# An antibody Fv against a DUF2141 domain-containing protein

The target is a DUF2141 domain-containing protein from Brumimicrobium: MKSLILILFTTFGLSNQSTLFAQETFDVKVIVTNINSQKGKVRLGIFNSSKTFLDQGKEYKTYSESPDGKTLTFYLNDFTKGEYAISLYHDINSDNKCNLSFLLRPSEPYGFSNNVKLKLFKPDFEDCKVLVDGDKTVRIELVE

The starting Fv, with heavy (HC) and light (LC) chains each numbered sequentially: VH: QVQLQQSGADLVRPGASVKLSCTASGFDITKKSLHWVKQRPEQGLEWIGRIFAKDGDTKYAPKFQDKATLTADTSSNTAYLQLSSLTSEDTAVYYCGRSDGKGSWGQGTTLTVSS VL: DIVMTQSQKLMSTSVGDRVSITCKASQIVYKLLAWYQQKPGQSPKPLIYLASTRLTGVPDRFTGSGSGTDFTLTINNVQSDDLADYFCLQTYSSTATFGAGTKLELK

Folding the sequences together gives this model.
């Protein structure tokens, strides 16, 4: 489950340096429901800051999986303790215009953590926020 | 019921600063972003920016980056638009509105910049 | 910034007519397009968001259509109460932008 990210060893007798300790990491399972087409890919973007939320190219992590049935599970790893927001969409056409940004794609089925729905303006990070302080399961229902 | 009550009309001199208020009732401003819009006489609407009061996160249109400052006081459930270095171009009605479109925009604040 | 172009500044119509107001974005905004109505002396009121979803209380004679860059607000069976300015708004970019507006008036 966890990976050691970084251990820094100081050199003997020459300086005092801070030792970096391995950060504990957690697994996040994302269960996507209400999948009504088996075409294309479900694309998932993770954000870790309100300043970057839904900005093109500012995703913390991205994932894509082909649907297989009405439910699709993403098994994600290497999350440090923190607050995250999840945006996803079903790219039914897989039009090769794969964009690393998870800007809103409301012409395709979409979802946000906490099942936030699109309204007049984009949702805020605070609405979609999930605390990861251990292994988590997040359930997101696609909205047409 | 969701309402946004804006401060009354203001007359100010060029070069001054002004702070316009927008007080929410029927909801907590820490739950939804508030947006600000400018409308000059005989002109359309211009988006100024938005604020999310819970963490103070703001976005501005480039035109207003050096003109406007958005703040909020969560204890009074009030958002503010501060305009600096006022000129006649700042004479307008200013509206505040909720990010989800629920409820109408505020009634507007008329600002007149005159020497 | 994304420029929103409403090519008709003024449209003349009659009660009972069908009117189409257009809005073109300078780049793709998908369906993140809203329509606002503003009557003289009033605040702007949202009518439609996500290109085609009416807000509660908006009559069904108002329909929004389009996606990508080309959008239309259609008013069927125009009523005198519909005489107003109409603005499109894109909310795809972090910096939202309005069209310049279309005034609807009686012939």
């Amino acid at each position: 489950m966890k990976s050691l990210i970084l251990i820094l060893f100081t050199t003997f007798g020459l300086s005092n340096q801070s030792t970096l300790f391995a950060q504990e990491t957690f697994d996040v399972k994302v269960i996507v429901t209400n999948i009504n087409s088996q075409k294309g890919k479900v694309r998932l973007g993770i954000f870790n800051s309100s300043k970057t939320f839904l900005d093109q190219g500012k995703e913390y992590k991205t994932y894509s999986e082909s649907p297989d049935g009405k439910t699709l599970t993403f098994y994600l790893n290497d999350f440090t303790k923190g607050e995250y927001a999840i945006s996803l969409y079903h790219d039914i056409n897989s039009d090769n215009k794969c964009n690393l940004s998870f800007l809103l794609r409301p012409s395709e089925p979409y979802g946000f953590s906490n099942n936030v729905k699109l309204k007049l303006f984009k949702p805020d990070f605070e609405d979609c926020k999930v605390l990861v302080d251990g292994d988590k399961t997040v359930r997101i229902e696609l909205v047409e | 019921q969701v309402q946004l009550q804006q401060s009354g009309a203001d007359l100010v001199r060029p070069g001054a600063s002004v702070k316009l208020s927008c007080t929410a009732s029927g909801f907590d401003i820490t739950k939804k972003s508030l947006h600000w819009v400018k409308q000059r006489p005989e002109q359309g609407l211009e988006w100024i920016g938005r604020i999310f009061a819970k963490d103070g996160d703001t976005k501005y249109a480039p035109k207003f980056q050096d003109k406007a400052t958005l703040t909020a006081d969560t204890s009074s459930n009030t958002a503010y638009l501060q305009l600096s270095s006022l000129t006649s171009e700042d004479t307008a009605v200013y509206y505040c509105g909720r990010s989800d479109g629920k409820g109408s925009w505020g009634q507007g604040t008329t600002l007149t910049v005159s020497s | 910034d994304i420029v929103m172009t409403q090519s008709q500044k003024l449209m003349s119509t009659s009660v009972g007519d069908r009117v189409s107001i257009t809005c073109k974005a300078s780049q793709i905004v998908y369906k993140l397009l809203a329509w606002y109505q503003q009557k003289p002396g009033q605040s702007p009121k949202p009518l439609i968001y996500l290109a085609s979803t009416r807000l509660t209380g908006v009559p069904d004679r108002f329909t929004g259509s389009g996606s990508g860059t080309d959008f239309t607000l259609t008013i069927n069976n125009v009523q005198s109460d519909d005489l107003a300015d109409y603005f499109c708004l894109q909310t795809y970019s972090s910096t939202a932008t309005f069209g310049a507006g279309t005034k609807l008036e009686l012939k």

Every structure and binding effect here comes from computation, not measurement.

## The light-chain loops

We begin with LC K31P, Y92I and S93T, which leave the predicted association about where it was. Residues without a chain label are the target's: LC Pro31 gives up the lysine's contacts with Pro106 and Ser107, while LC Ile92 meets Leu104 and keeps its backbone hydrogen bond to Lys122. LC Thr93 only grazes Lys122. Gains and losses may cancel, and the starting design remains the incumbent.

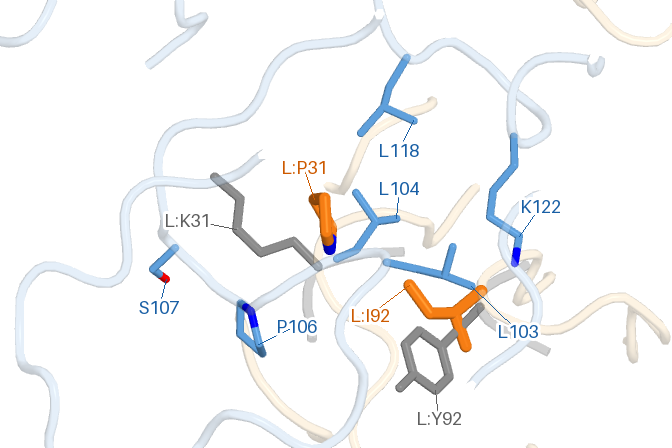
LC Y92I and K31P near Leu104, Pro106 and Lys122, with old side chains gray, new ones orange and target residues blue. Dashes in these pictures mark polar contacts in a single prediction; some don't hold up in repeat predictions, and the text doesn't count them.

With LC Y30M, L32T and Y49L, the modelled complex forms about as readily. LC Met30 extends from Pro106 to Leu104 and Arg105, LC Thr32 trades Leu104 and Pro106 for Leu118, and LC Leu49 keeps the tyrosine's partners, Lys119 and Leu120. We leave this reshuffling behind.

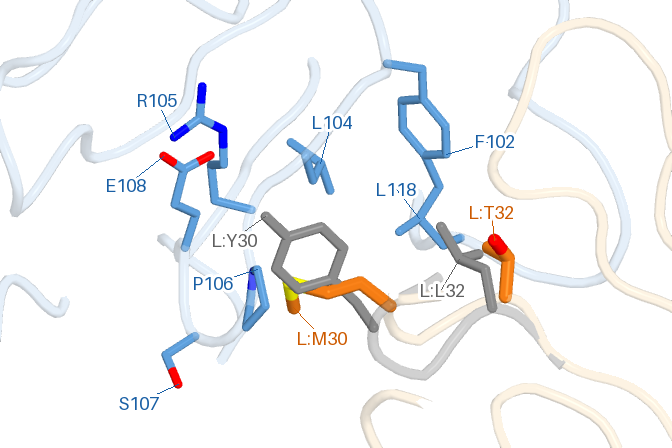
LC Y30M and L32T near Leu104, Pro106 and Leu118, with the old binder overlaid on the new pose.

Should the binder carry LC T95P and A96P, its predicted affinity holds steady. LC Pro96 sits more fully against Phe121 than alanine does, while LC position 95 makes no lasting contact either way. The incumbent stays.

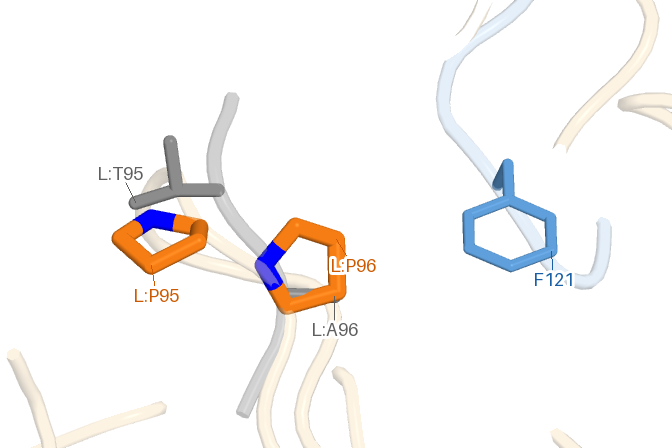
LC A96P and T95P, shown with Phe121.

## The heavy-chain loops and their light-chain neighbors

HC D57V with G101E is computed to be favorable, and becomes the incumbent. In CDR-H2, HC Val57 keeps the contact with Lys51, presumably suiting the hydrocarbon part of that side chain. In CDR-H3, HC Glu101 reaches Lys119, where glycine only brushed Leu120. Either mutation could be responsible.

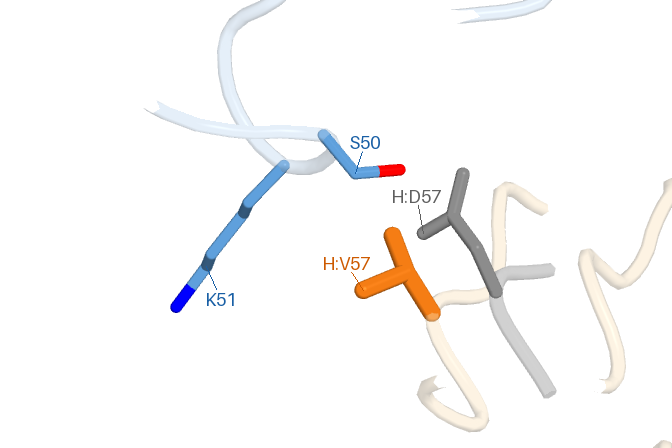
HC D57V beside Ser50 and Lys51.

Versus the incumbent, HC K32H with E101D is predicted to bind about equally well. HC Asp101 gains a salt bridge to Lys119, but HC His32 loses the lysine's bridge to Asp127, and HC Ser99 loses its backbone hydrogen bond to Phe121. It looks like an even trade, and is not kept.

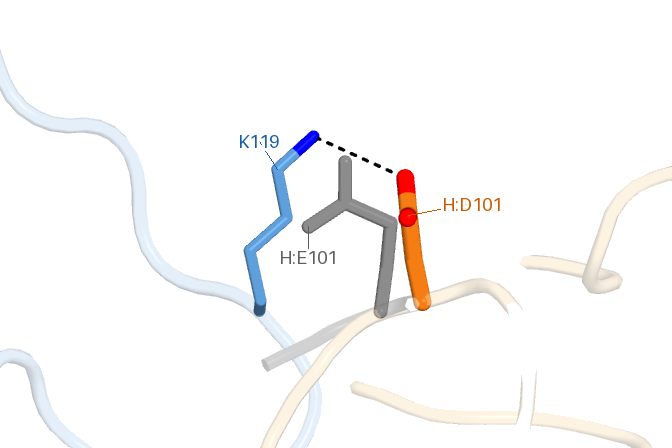
HC E101D beside Lys119.

HC K31A and S99W with LC L32F greatly weaken the modelled association. HC Ala31 cannot keep the salt bridge to Glu126. HC Trp99 still touches Phe121 but loses the hydrogen bonds to it and to Asp124, and HC Lys32 and Ser33 lose polar contacts too. LC Phe32 gains Leu103 and Leu118, apparently too little to pay for disturbing the acidic patch.

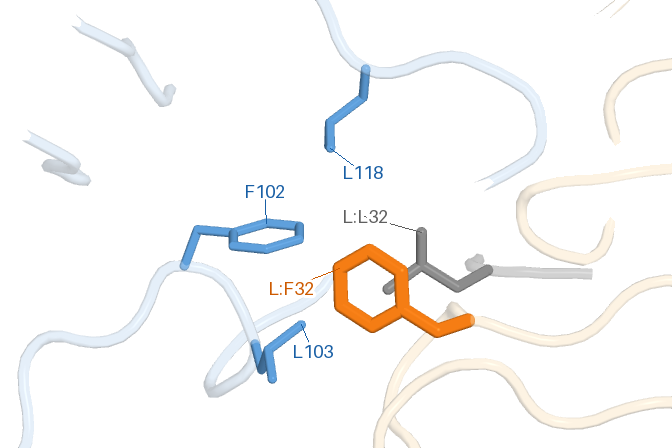
LC L32F among Phe102, Leu103 and Leu118.

With HC H35F and F52D plus LC S94K, the complex is predicted to form more readily, and all three carry forward. LC Lys94 forms a salt bridge with Asp55, which serine only skimmed, and hydrogen bonds to the backbone of Lys51 and Phe53. HC Phe35 offers Phe121 a less polar ring. HC Asp52 exchanges packing against Asp124 and Glu126 for a hydrogen bond to Ser50, though its charge lies awkwardly near Asp124. The lysine is an appealing explanation, but it is not isolated.

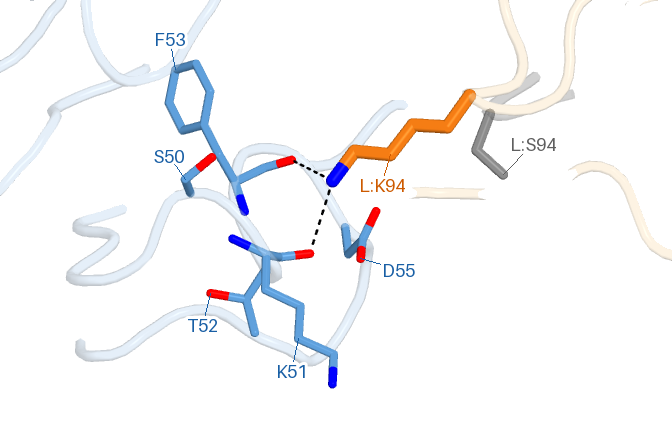
LC S94K beside Lys51, Phe53 and Asp55.

Give the binder HC K54G and E101I, and its expected affinity falls sharply. HC Gly54 escapes the like charge of Lys129 but surrenders the salt bridge to Glu126, and HC Lys32 loses its bridge to Asp124. HC Ile101 touches Lys119 and Leu120, yet offers the lysine no opposite charge. Poorer charge pairing is a plausible cause.

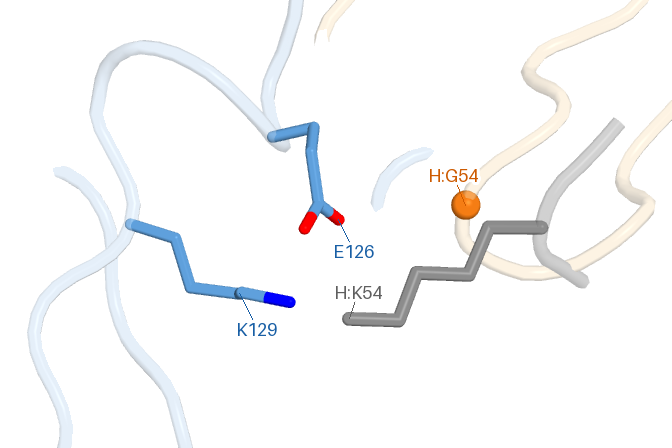
HC K54G near Glu126 and Lys129.

## The leucine patch and the acidic patch

LC Y30G with A96L comes out favorable in the prediction, and this mutant takes over. LC Leu96 reaches Phe121, which alanine was no longer steadily touching. LC Gly30 gives up the tyrosine's contacts from Leu104 to Pro106, while LC Leu32 settles against Leu103. Better nonpolar packing may outweigh those losses, although proline at LC 96 also reached Phe121 without a net gain.

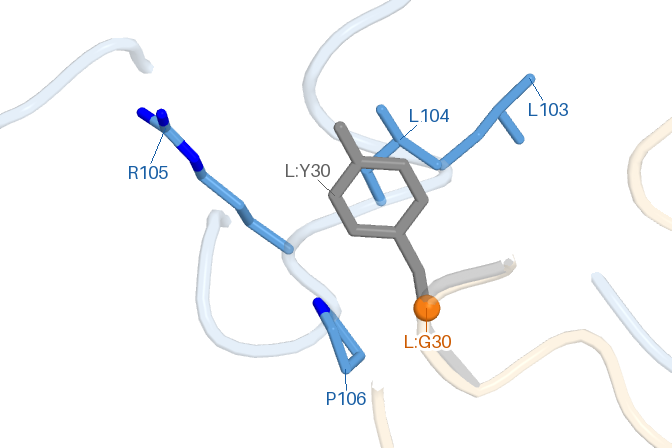
LC Y30G beside Leu103, Leu104, Arg105 and Pro106.

Against this incumbent, HC K32N with LC Y92V is predicted to bind far worse. HC Asn32 forfeits the salt bridges to Asp124 and Asp127. LC Val92 keeps Leu104 and the backbone bond to Lys122, but loses Leu103. Histidine and isoleucine were tolerated at these positions earlier, so the cost probably depends on the surrounding residues.

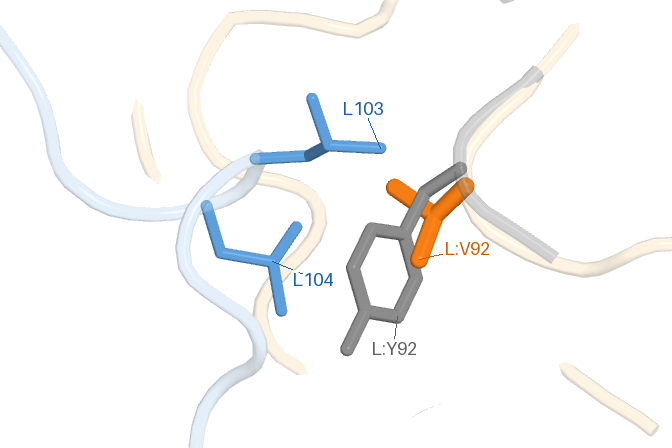
LC Y92V beside Leu103 and Leu104.

HC K31S with D52N hardly alters the computed association, so the incumbent stands. HC Lys31 is by now only marginally in contact, leaving serine little to lose. HC Asn52 removes the like-charge pairing with Asp124, but HC Lys54 loses its bridge to Glu126, and HC Asp55 comes near that same acid. One repulsion seems to replace another.

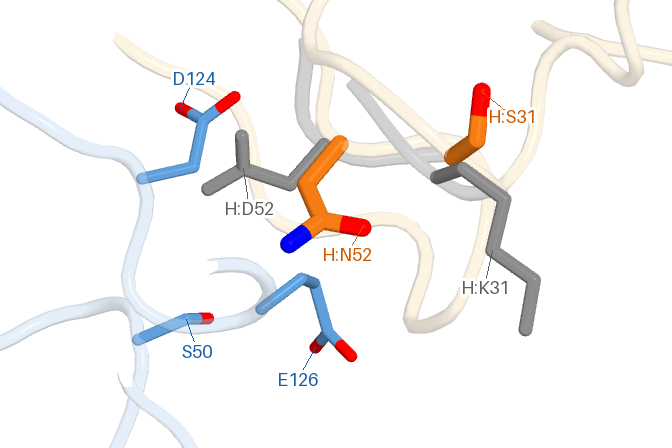
HC D52N and K31S near Ser50, Asp124 and Glu126.

With HC K31H and LC I28F, the modelled complex forms less readily. HC His31 makes no lasting contact. LC Phe28 reaches Arg105, where isoleucine only grazed Leu104, but LC Lys31, Leu32 and Tyr92 let go of Pro106, Leu103 and Leu104, respectively. The new ring may unsettle its neighbors.

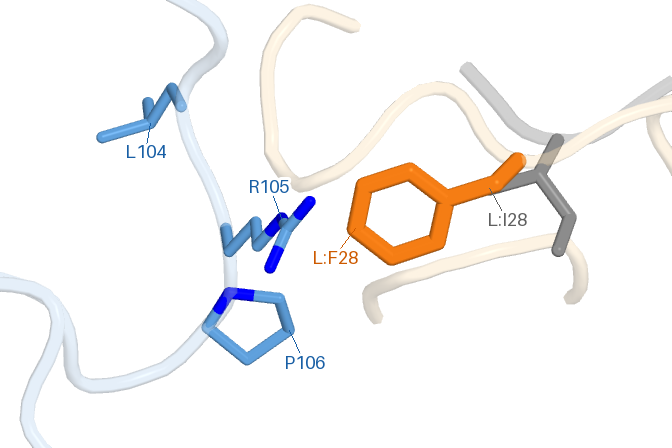
LC I28F near Leu104, Arg105 and Pro106.

If the binder carries HC D100N with LC Y49W and Y92D, its predicted affinity drops steeply. HC position 100 stays peripheral, and LC Trp49 keeps Lys119 and Leu120. LC Asp92 gains a salt bridge to Lys122 but abandons Leu103 and Leu104, while LC Leu32 and Leu50 lose contacts too. A charge appears a poor substitute for covering these leucines.

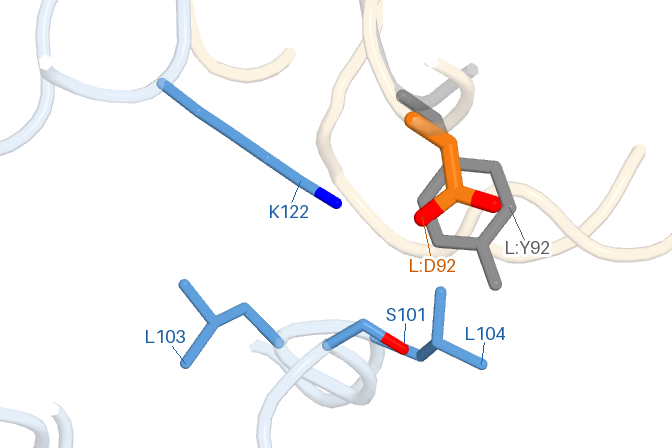
LC Y92D near Leu103, Leu104 and Lys122.

## Around Phe121 and the polar edges

HC F35R with LC L50T is computed to be unfavorable. HC Arg35 still meets Phe121, but brings a charge to a nonpolar contact. The smaller LC Thr50 keeps Leu118 and loses Lys119, and LC Lys94 loses its hydrogen bond to Lys51. Both mutated sites plausibly prefer hydrophobic side chains.

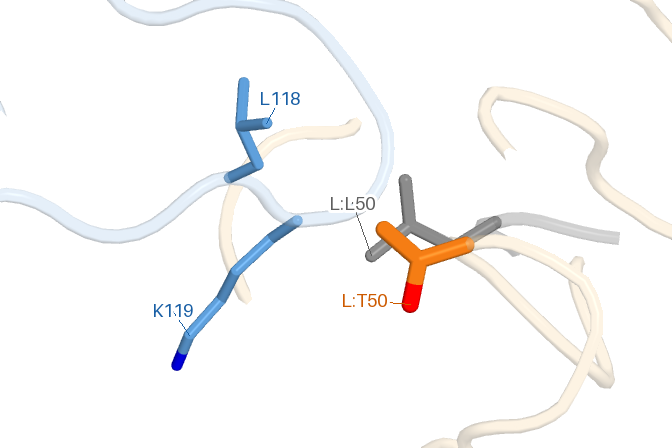
LC L50T beside Leu118 and Lys119.

Next, LC G30Y and K94S restore two starting residues, and the mutant is predicted to bind worse than the incumbent. LC Tyr30 regains Leu104 through Pro106, but LC Leu32 loses Leu103 and LC Tyr92 loses Leu104. LC Ser94 drops the lysine's hydrogen bonds and salt bridge, although HC Lys59 steps in at Asp55. This supports the pair of glycine and lysine without separating them.

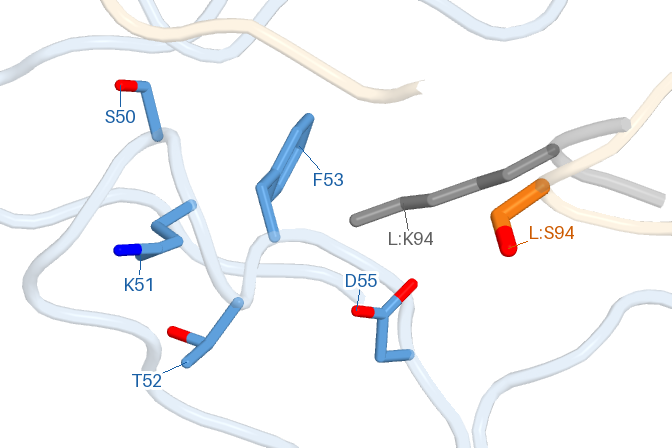
LC K94S near Lys51, Phe53 and Asp55.

Relative to the incumbent, HC R50F with LC K31L markedly weakens the predicted association. HC Phe50 loses the arginine's salt bridge to Asp124 and finds no replacement, whereas LC Leu31 keeps Pro106. Since an earlier mutant tolerated losing LC Lys31, the missing arginine is the likelier cause.

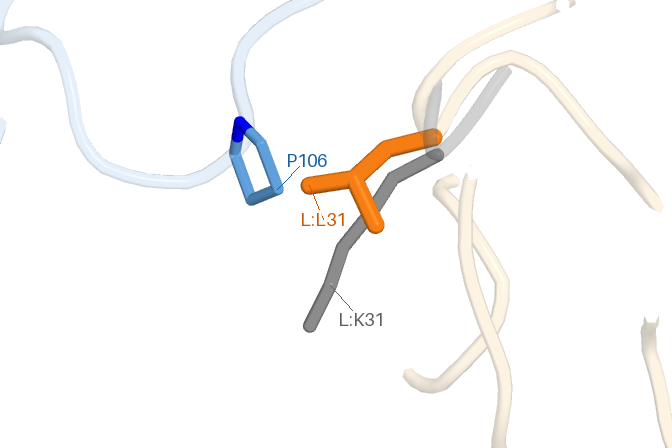
LC K31L beside Pro106.

With HC T30N and S33R, the complex is expected to form less readily. HC Asn30 loses a faint touch on Glu126. HC Arg33 replaces serine's hydrogen bonds to Asp124 with salt bridges to Asp124 and Asp127, but HC Lys32 loses Asp127, HC Lys54 its bridge to Glu126, and HC Asp55 its bond to Ser50. The long side chain seems to disrupt an already occupied patch.

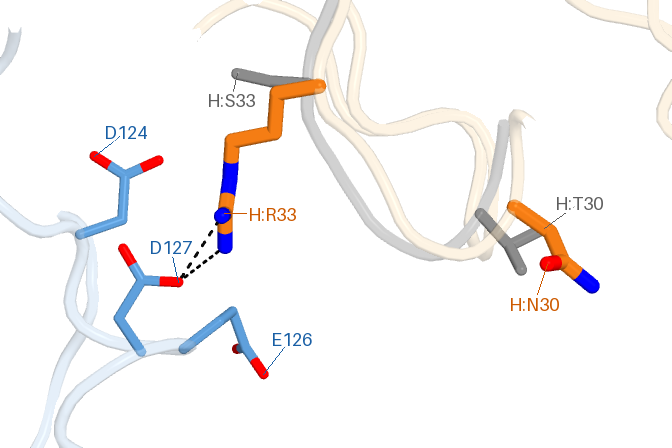
HC S33R and T30N near Asp124, Glu126 and Asp127, with the old binder overlaid on the new pose.

## The interface as a whole

The best design carries HC H35F, F52D, D57V and G101E with LC Y30G, S94K and A96L. It is predicted to bind far better than the start, with a confidently modelled interface.

Its sequence is: VH: QVQLQQSGADLVRPGASVKLSCTASGFDITKKSLFWVKQRPEQGLEWIGRIDAKDGVTKYAPKFQDKATLTADTSSNTAYLQLSSLTSEDTAVYYCGRSDEKGSWGQGTTLTVSS VL: DIVMTQSQKLMSTSVGDRVSITCKASQIVGKLLAWYQQKPGQSPKPLIYLASTRLTGVPDRFTGSGSGTDFTLTINNVQSDDLADYFCLQTYSKTLTFGAGTKLELK

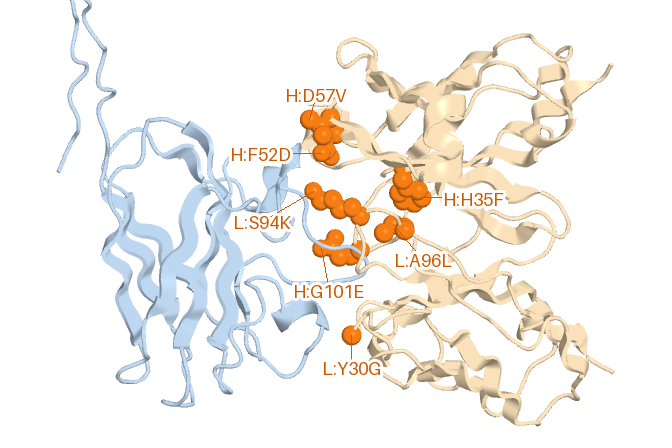
The final complex, with the target pale blue, the binder pale orange and side chains that differ from the start as orange spheres.

So what does this target want? Remembering that these mutations were all tested in groups, the predictions favor nonpolar cover for its hydrophobic residues: HC Phe35 and LC Leu96 at Phe121, LC Tyr49 and Leu50 along Leu118 to Leu120, and LC Leu32 and Tyr92 at Leu103 and Leu104, with glycine nearby at LC 30.

They also favor well-placed charges. HC Lys32, Arg50 and Lys54 pair with the acidic patch of Asp124, Glu126 and Asp127, beside a small hydrogen-bonding HC Ser33. LC Lys94 serves Asp55 and the neighboring backbone, and an acid at HC 101 suits Lys119.

The predictions argue against bulk at HC 33 or 99, charge at HC 35 or LC 92, and stripping basic residues from the acidic patch without compensation. Above all, they favor new contacts that leave the neighboring ones intact.